# Designing a minibinder for a NUDIX hydrolase

Target, a NUDIX hydrolase: MKYRRKGVSIIDTKKGILVCAIGDTYILPGGGARPWESRKRAAIRELFEETGLNTKKIKYLFKDVGIKWHDYKGRLVRNYSKVFLVDAVGIPRPSHEIRKIGYFNKKSKIKIGEGSKKIIEKYWNEFK

Starting binder: MPKNYSKEDIIELGENIIEMFEPLMGEGEDLSQVIYHASIVADALKNYKEKKIVEIREELKKLVEDLKNGDKKAAKKTVEKLKKAVEKFKQ

Every structure and every effect on binding described here comes from computation, not from experiment.

## The first helix, the N-terminus and the fourth helix

Design 1: What happens when the binder's glutamate 12 is changed to aspartate?

Result: Computed binding goes up, and the mutation is kept. Asp12 retains glutamate's salt bridges to target Arg39 and Lys82, its hydrogen bond to the Arg39 backbone and its packing against Ser38 and Lys82. It also packs against Arg39, while binder Glu15 gains salt bridges to target Lys63 and Lys82. The shorter acid may seat the helix better on this positive patch.

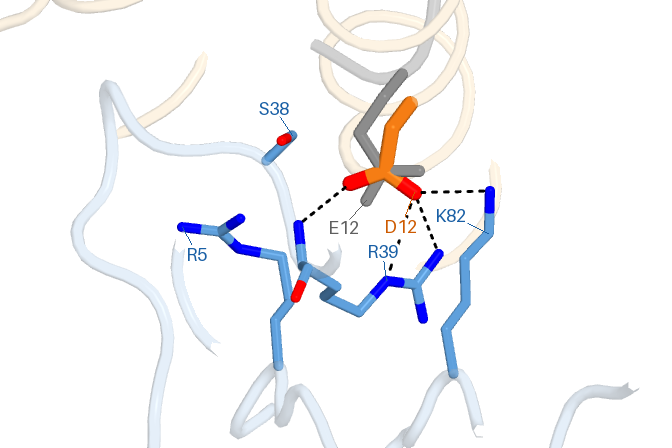
Glutamate 12 to aspartate near target Arg5, Ser38, Arg39 and Lys82, with the old side chain gray, the new one orange and target residues blue. In every panel, a dashed line is a polar contact in that particular model; the description keeps to bonds found in a majority of the models.

Design 2: What does changing methionine 1 to phenylalanine do?

Result: Computed binding holds steady, so methionine stays. Both hydrophobic side chains rest against target Trp36 from the binder's N-terminal loop. Binder Pro2 now touches that ring too, to no evident benefit.

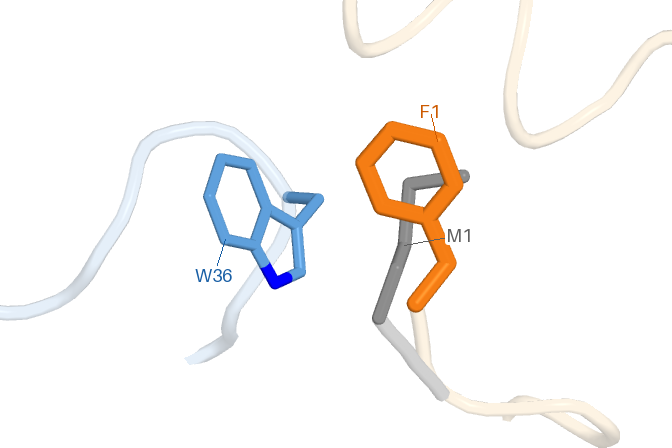
Methionine 1 to phenylalanine beside target Trp36.

Design 3: How does the binder respond to changing lysine 72 to leucine?

Result: There is little change in computed binding, and the mutation is dropped. Neither side chain makes lasting contact with the target from this site in the fourth helix.

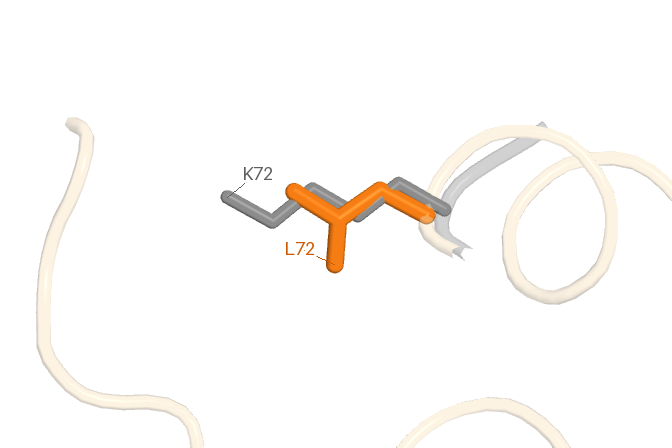
Lysine 72 to leucine, with no target residue near enough to show.

## The interface helices and their neighboring loops

Design 4: What follows from changing glutamate 15 to aspartate, asparagine 16 to histidine and isoleucine 40 to leucine?

Result: Computed binding goes down sharply, and all three are discarded. Asp15 loses glutamate's salt bridges to target Lys63 and Lys82. His16 still lies against target Arg5 but lacks asparagine's hydrogen bond to Arg39. In the second helix, Leu40 keeps target Pro35 and loses Trp36. Binder Glu27 also parts from target Lys68. Lost polar contacts may explain the fall, but no mutation can be singled out.

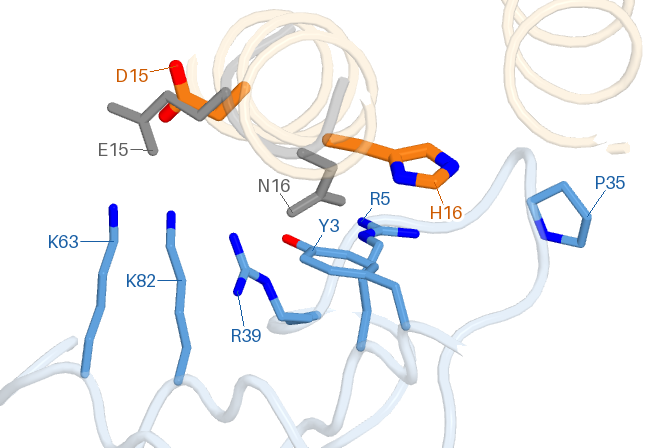
Asparagine 16 to histidine and glutamate 15 to aspartate near target Arg5, Arg39, Lys63 and Lys82.

Design 5: What about tyrosine 5 to valine, aspartate 9 to glutamate and glutamate 29 to valine?

Result: The combination sends computed binding far down and is not kept. Val5 gives up tyrosine's packing and backbone hydrogen bond with target Trp36. Glu9 preserves the salt bridge to target Arg41 but not the hydrogen bond to Ser38. Val29 cannot make glutamate's hydrogen bond to the backbone of target Met1. Binder Pro2 and Asn4 also release target Arg41, suggesting a loosened N-terminal loop.

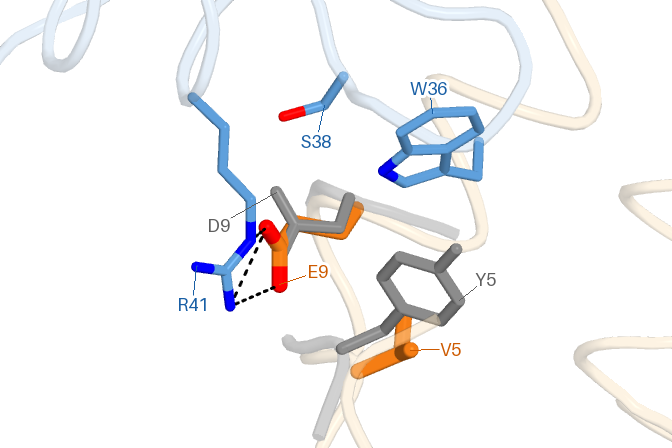
Aspartate 9 to glutamate and tyrosine 5 to valine near target Trp36, Ser38 and Arg41.

Design 6: What is the effect of proline 2 to leucine?

Result: Computed binding stays about level, and proline remains. Leucine leans on target Arg41 just as proline does, so the rigid ring seems unnecessary in this loop.

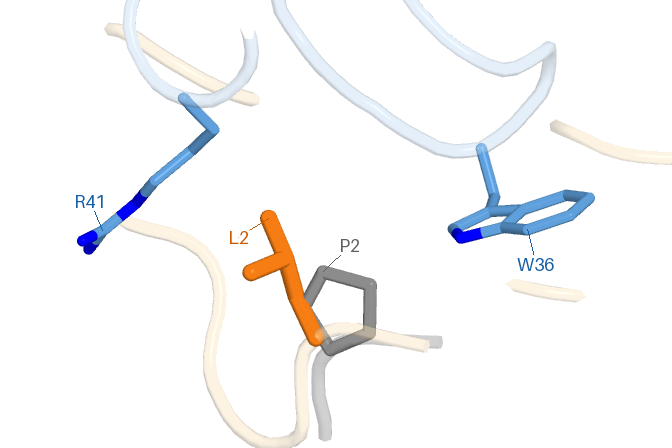
Proline 2 to leucine near target Trp36 and Arg41.

Design 7: How do methionine 1 to phenylalanine, asparagine 16 to serine and glutamate 29 to valine work together?

Result: Computed binding goes up, making this the best design so far, and all three carry forward. Ser16 keeps asparagine's hydrogen bond to target Arg39 and adds one to Arg5; its small hydroxyl may fit well between the arginines. Phe1 packs against target Trp36, as it did to no effect alone, and Val29 loses the hydrogen bond to target Met1. Serine is a plausible source of the gain, though it is not tested separately.

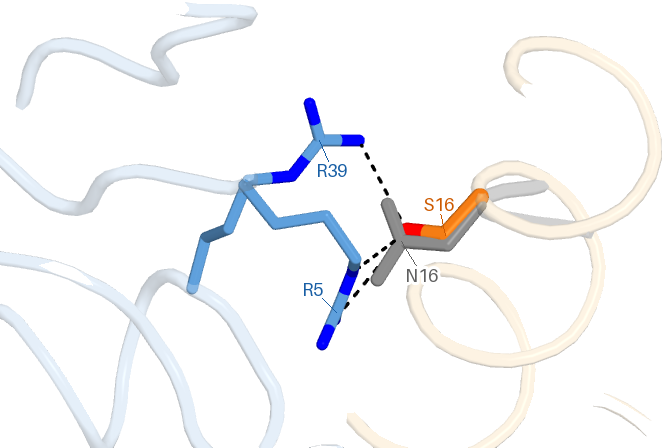
Asparagine 16 to serine beside target Arg5 and Arg39.

## Around the target's Arg39

Design 8: What comes of changing aspartate 12 to tryptophan?

Result: Down goes computed binding, by a large margin, so aspartate stays. In the best design so far, Asp12 pairs with target Arg5 as well as Arg39 and Lys82. A bulky, neutral ring cannot form those salt bridges and probably crowds the site. The variant cannot be placed reliably on the target, so its contacts are unknown.

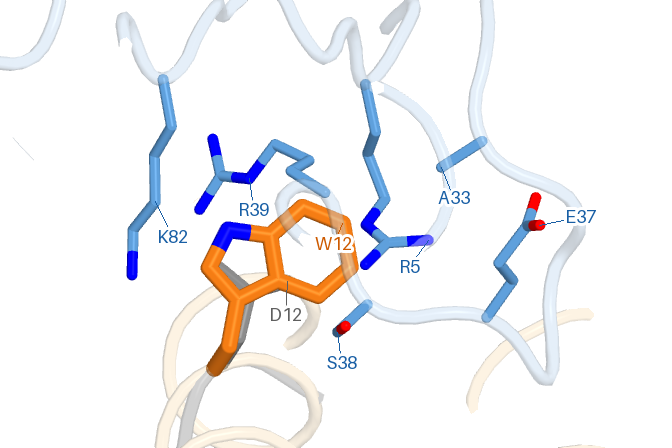
Aspartate 12 to tryptophan, overlaid on the earlier design's pose, near target Arg5, Ser38, Arg39 and Lys82.

Design 9: And what about returning aspartate 12 to glutamate?

Result: Computed binding is essentially unchanged, and Asp12 is retained. Glu12 reaches the same target partners, although binder Glu15 loses its salt bridges to target Lys63 and Lys82. Aspartate's earlier advantage thus seems to depend on the surrounding sequence, with negative charge the more consistent need.

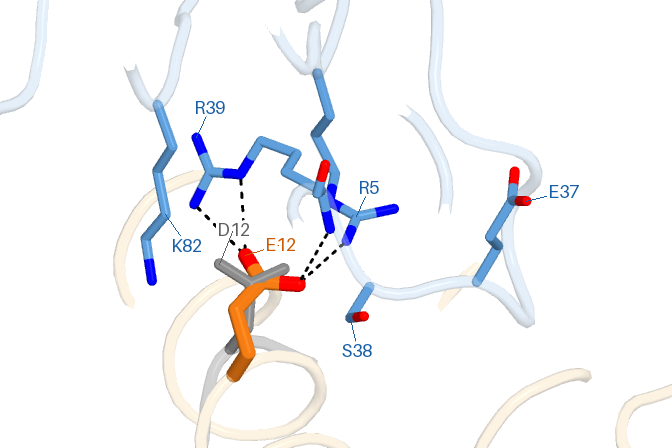
Aspartate 12 to glutamate among target Arg5, Ser38, Arg39 and Lys82.

Design 10: What happens with tyrosine 5 to aspartate, glutamate 19 to leucine and histidine 37 to lysine?

Result: Computed binding goes down steeply, and none is adopted. Asp5 trades its hold on target Trp36 for a salt bridge to Arg41. Leu19 touches target Tyr80 but forfeits glutamate's salt bridges to Arg39 and Lys63 and its contacts with Tyr3. In the second helix, Lys37 only grazes target Pro35, where histidine packed. New polar contacts to target Lys40 apparently cannot offset these combined losses.

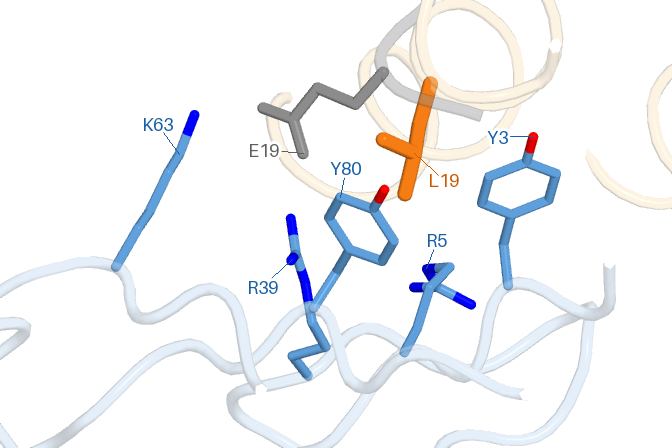
Glutamate 19 to leucine near target Tyr3, Arg39, Lys63 and Tyr80.

Design 11: How does the binder fare with glutamate 19 to proline, leucine 24 to isoleucine and isoleucine 40 to leucine?

Result: Computed binding goes down, and the set is left behind. Pro19 packs against target Tyr3 and Tyr80 but loses the salt bridges to Arg39 and Lys63, and proline may strain the helix. Ile24 loses a faint contact with target Met1, while Leu40 keeps both Pro35 and Trp36. Position 19 is the likeliest cause, though it is not isolated.

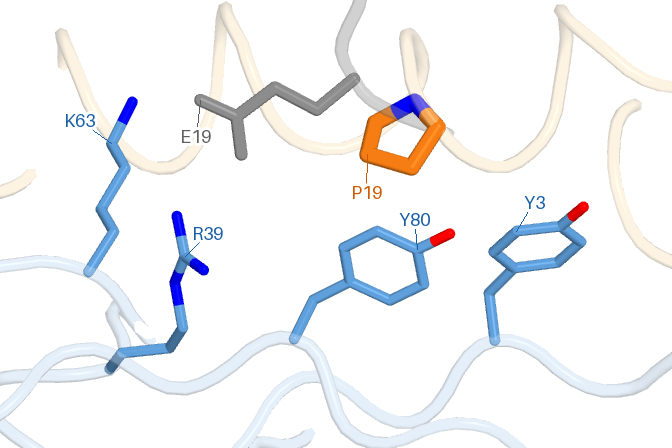
Glutamate 19 to proline near target Tyr3, Arg39, Lys63 and Tyr80.

## The surfaces near the target's Arg41, Pro35 and Tyr3

Design 12: What does proline 2 to serine do?

Result: Computed binding barely moves, and proline stays. Serine makes no stable target contact, so proline's packing against target Arg41 appears dispensable.

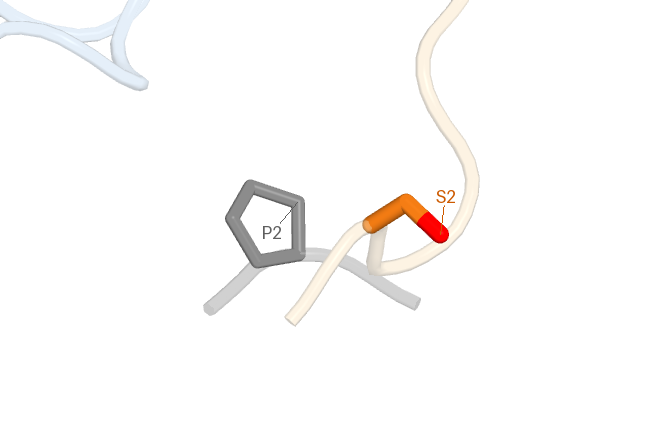
Proline 2 to serine, with the old binder overlaid on the new pose and no target residue near enough to show.

Design 13: What follows from glutamate 8 to tryptophan, aspartate 9 to threonine and leucine 24 to phenylalanine?

Result: This design takes computed binding a long way down and is set aside. Trp8 loses the salt bridge to target Lys40. Thr9 touches target Trp36 instead of bonding with Ser38 and Arg41, and Phe24 merely brushes target Tyr80. The binder shifts, and its N-terminal loop loses hydrogen bonds to target Trp36 and Arg41. Removing neighboring acids from a positive surface is a likely, but unproven, cause.

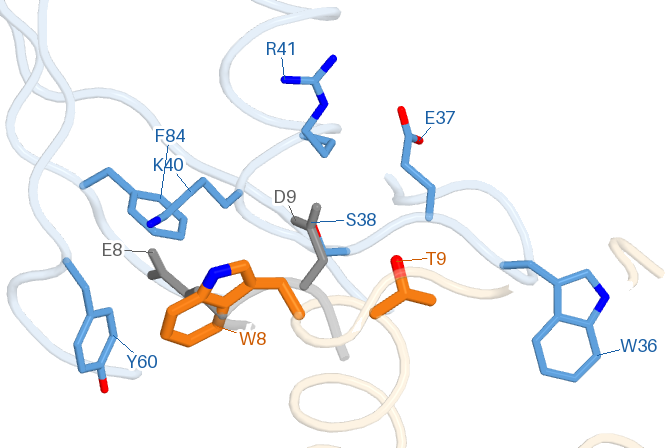
Aspartate 9 to threonine and glutamate 8 to tryptophan near target Trp36, Ser38, Lys40 and Arg41.

Design 14: What is the effect of asparagine 4 to tyrosine?

Result: Computed binding remains much the same, so asparagine is kept. This loop residue hydrogen-bonds to target Arg41 through its backbone, which tyrosine does equally well.

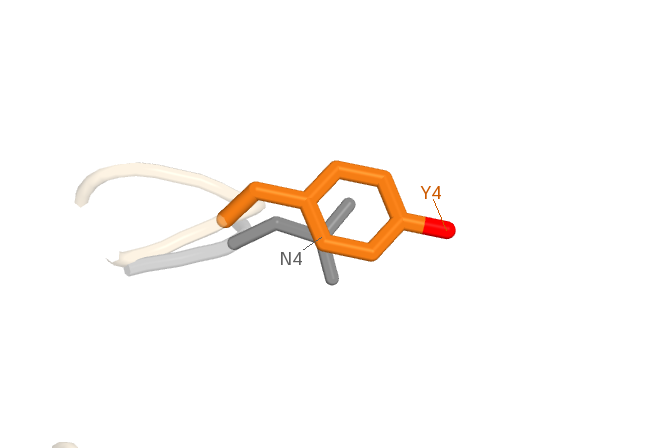
Asparagine 4 to tyrosine, with no target residue near enough to show.

Design 15: What about isoleucine 40 to glutamate?

Result: No clear change appears in computed binding, and isoleucine stays. Glu40 still packs against target Pro35 but loses Trp36. That contact therefore seems minor, and its loss is unlikely to explain design 4.

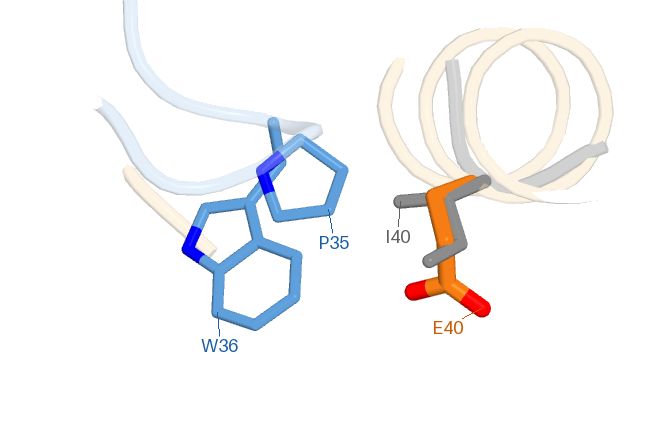
Isoleucine 40 to glutamate beside target Pro35 and Trp36.

Design 16: What happens when proline 23 is changed to alanine?

Result: Computed binding goes up, and alanine is kept. Both residues pack against target Tyr3, and binder Glu19 actually loses its contacts with that ring, so the contacts do not explain the gain. Alanine may simply suit the first helix better than proline.

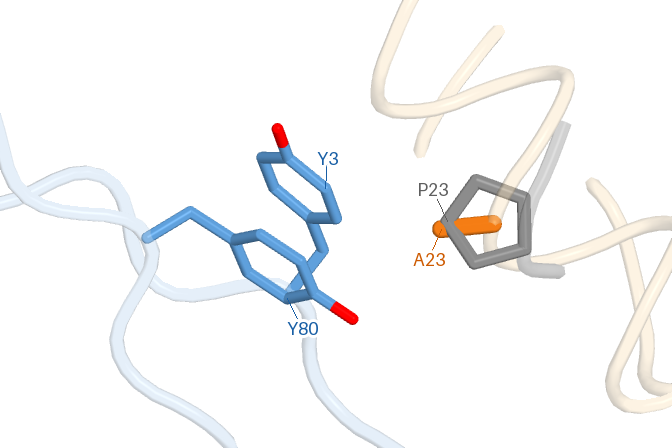
Proline 23 to alanine near target Tyr3 and Tyr80.

## What this target wants from a binder

Design 16 is the best overall, carrying Phe1, Asp12, Ser16, Ala23 and Val29. Its computed binding is far above that of the start, and its interface is predicted with confidence.

Final binder: FPKNYSKEDIIDLGESIIEMFEALMGEGVDLSQVIYHASIVADALKNYKEKKIVEIREELKKLVEDLKNGDKKAAKKTVEKLKKAVEKFKQ

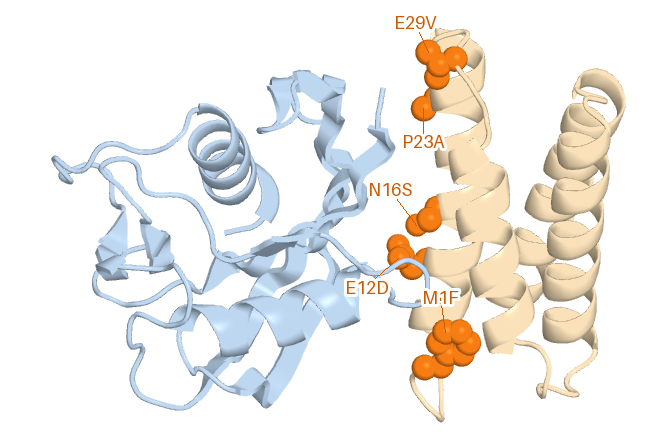
The final complex, with the target pale blue, the binder pale orange and side chains that differ from the start as orange spheres.

The predictions favor an acidic first helix laid along the target's arginines and lysines. The clearest need is aspartate or glutamate at binder position 12, facing target Arg5, Arg39 and Lys82. Combined mutations also support keeping binder Glu8 for target Lys40, Asp9 for Ser38 and Arg41, and Glu19 for Arg39 and Lys63. Binder Glu15 pairs with target Lys63 and Lys82, though those bridges can be lost at little predicted cost.

A small hydrogen-bonding side chain appears to suit binder position 16, and alanine is favored over proline at 23. Binder Tyr5 against target Trp36 and binder His37 against target Pro35 seem worth preserving, although neither is tested alone. Binder positions 1, 2, 4, 40 and 72 tolerate the single mutations tried.

The predictions argue against a bulky, neutral residue at position 12 and, less directly, against removing the acids at 8, 9 and 19, placing proline at 19 or replacing Tyr5 with a small side chain.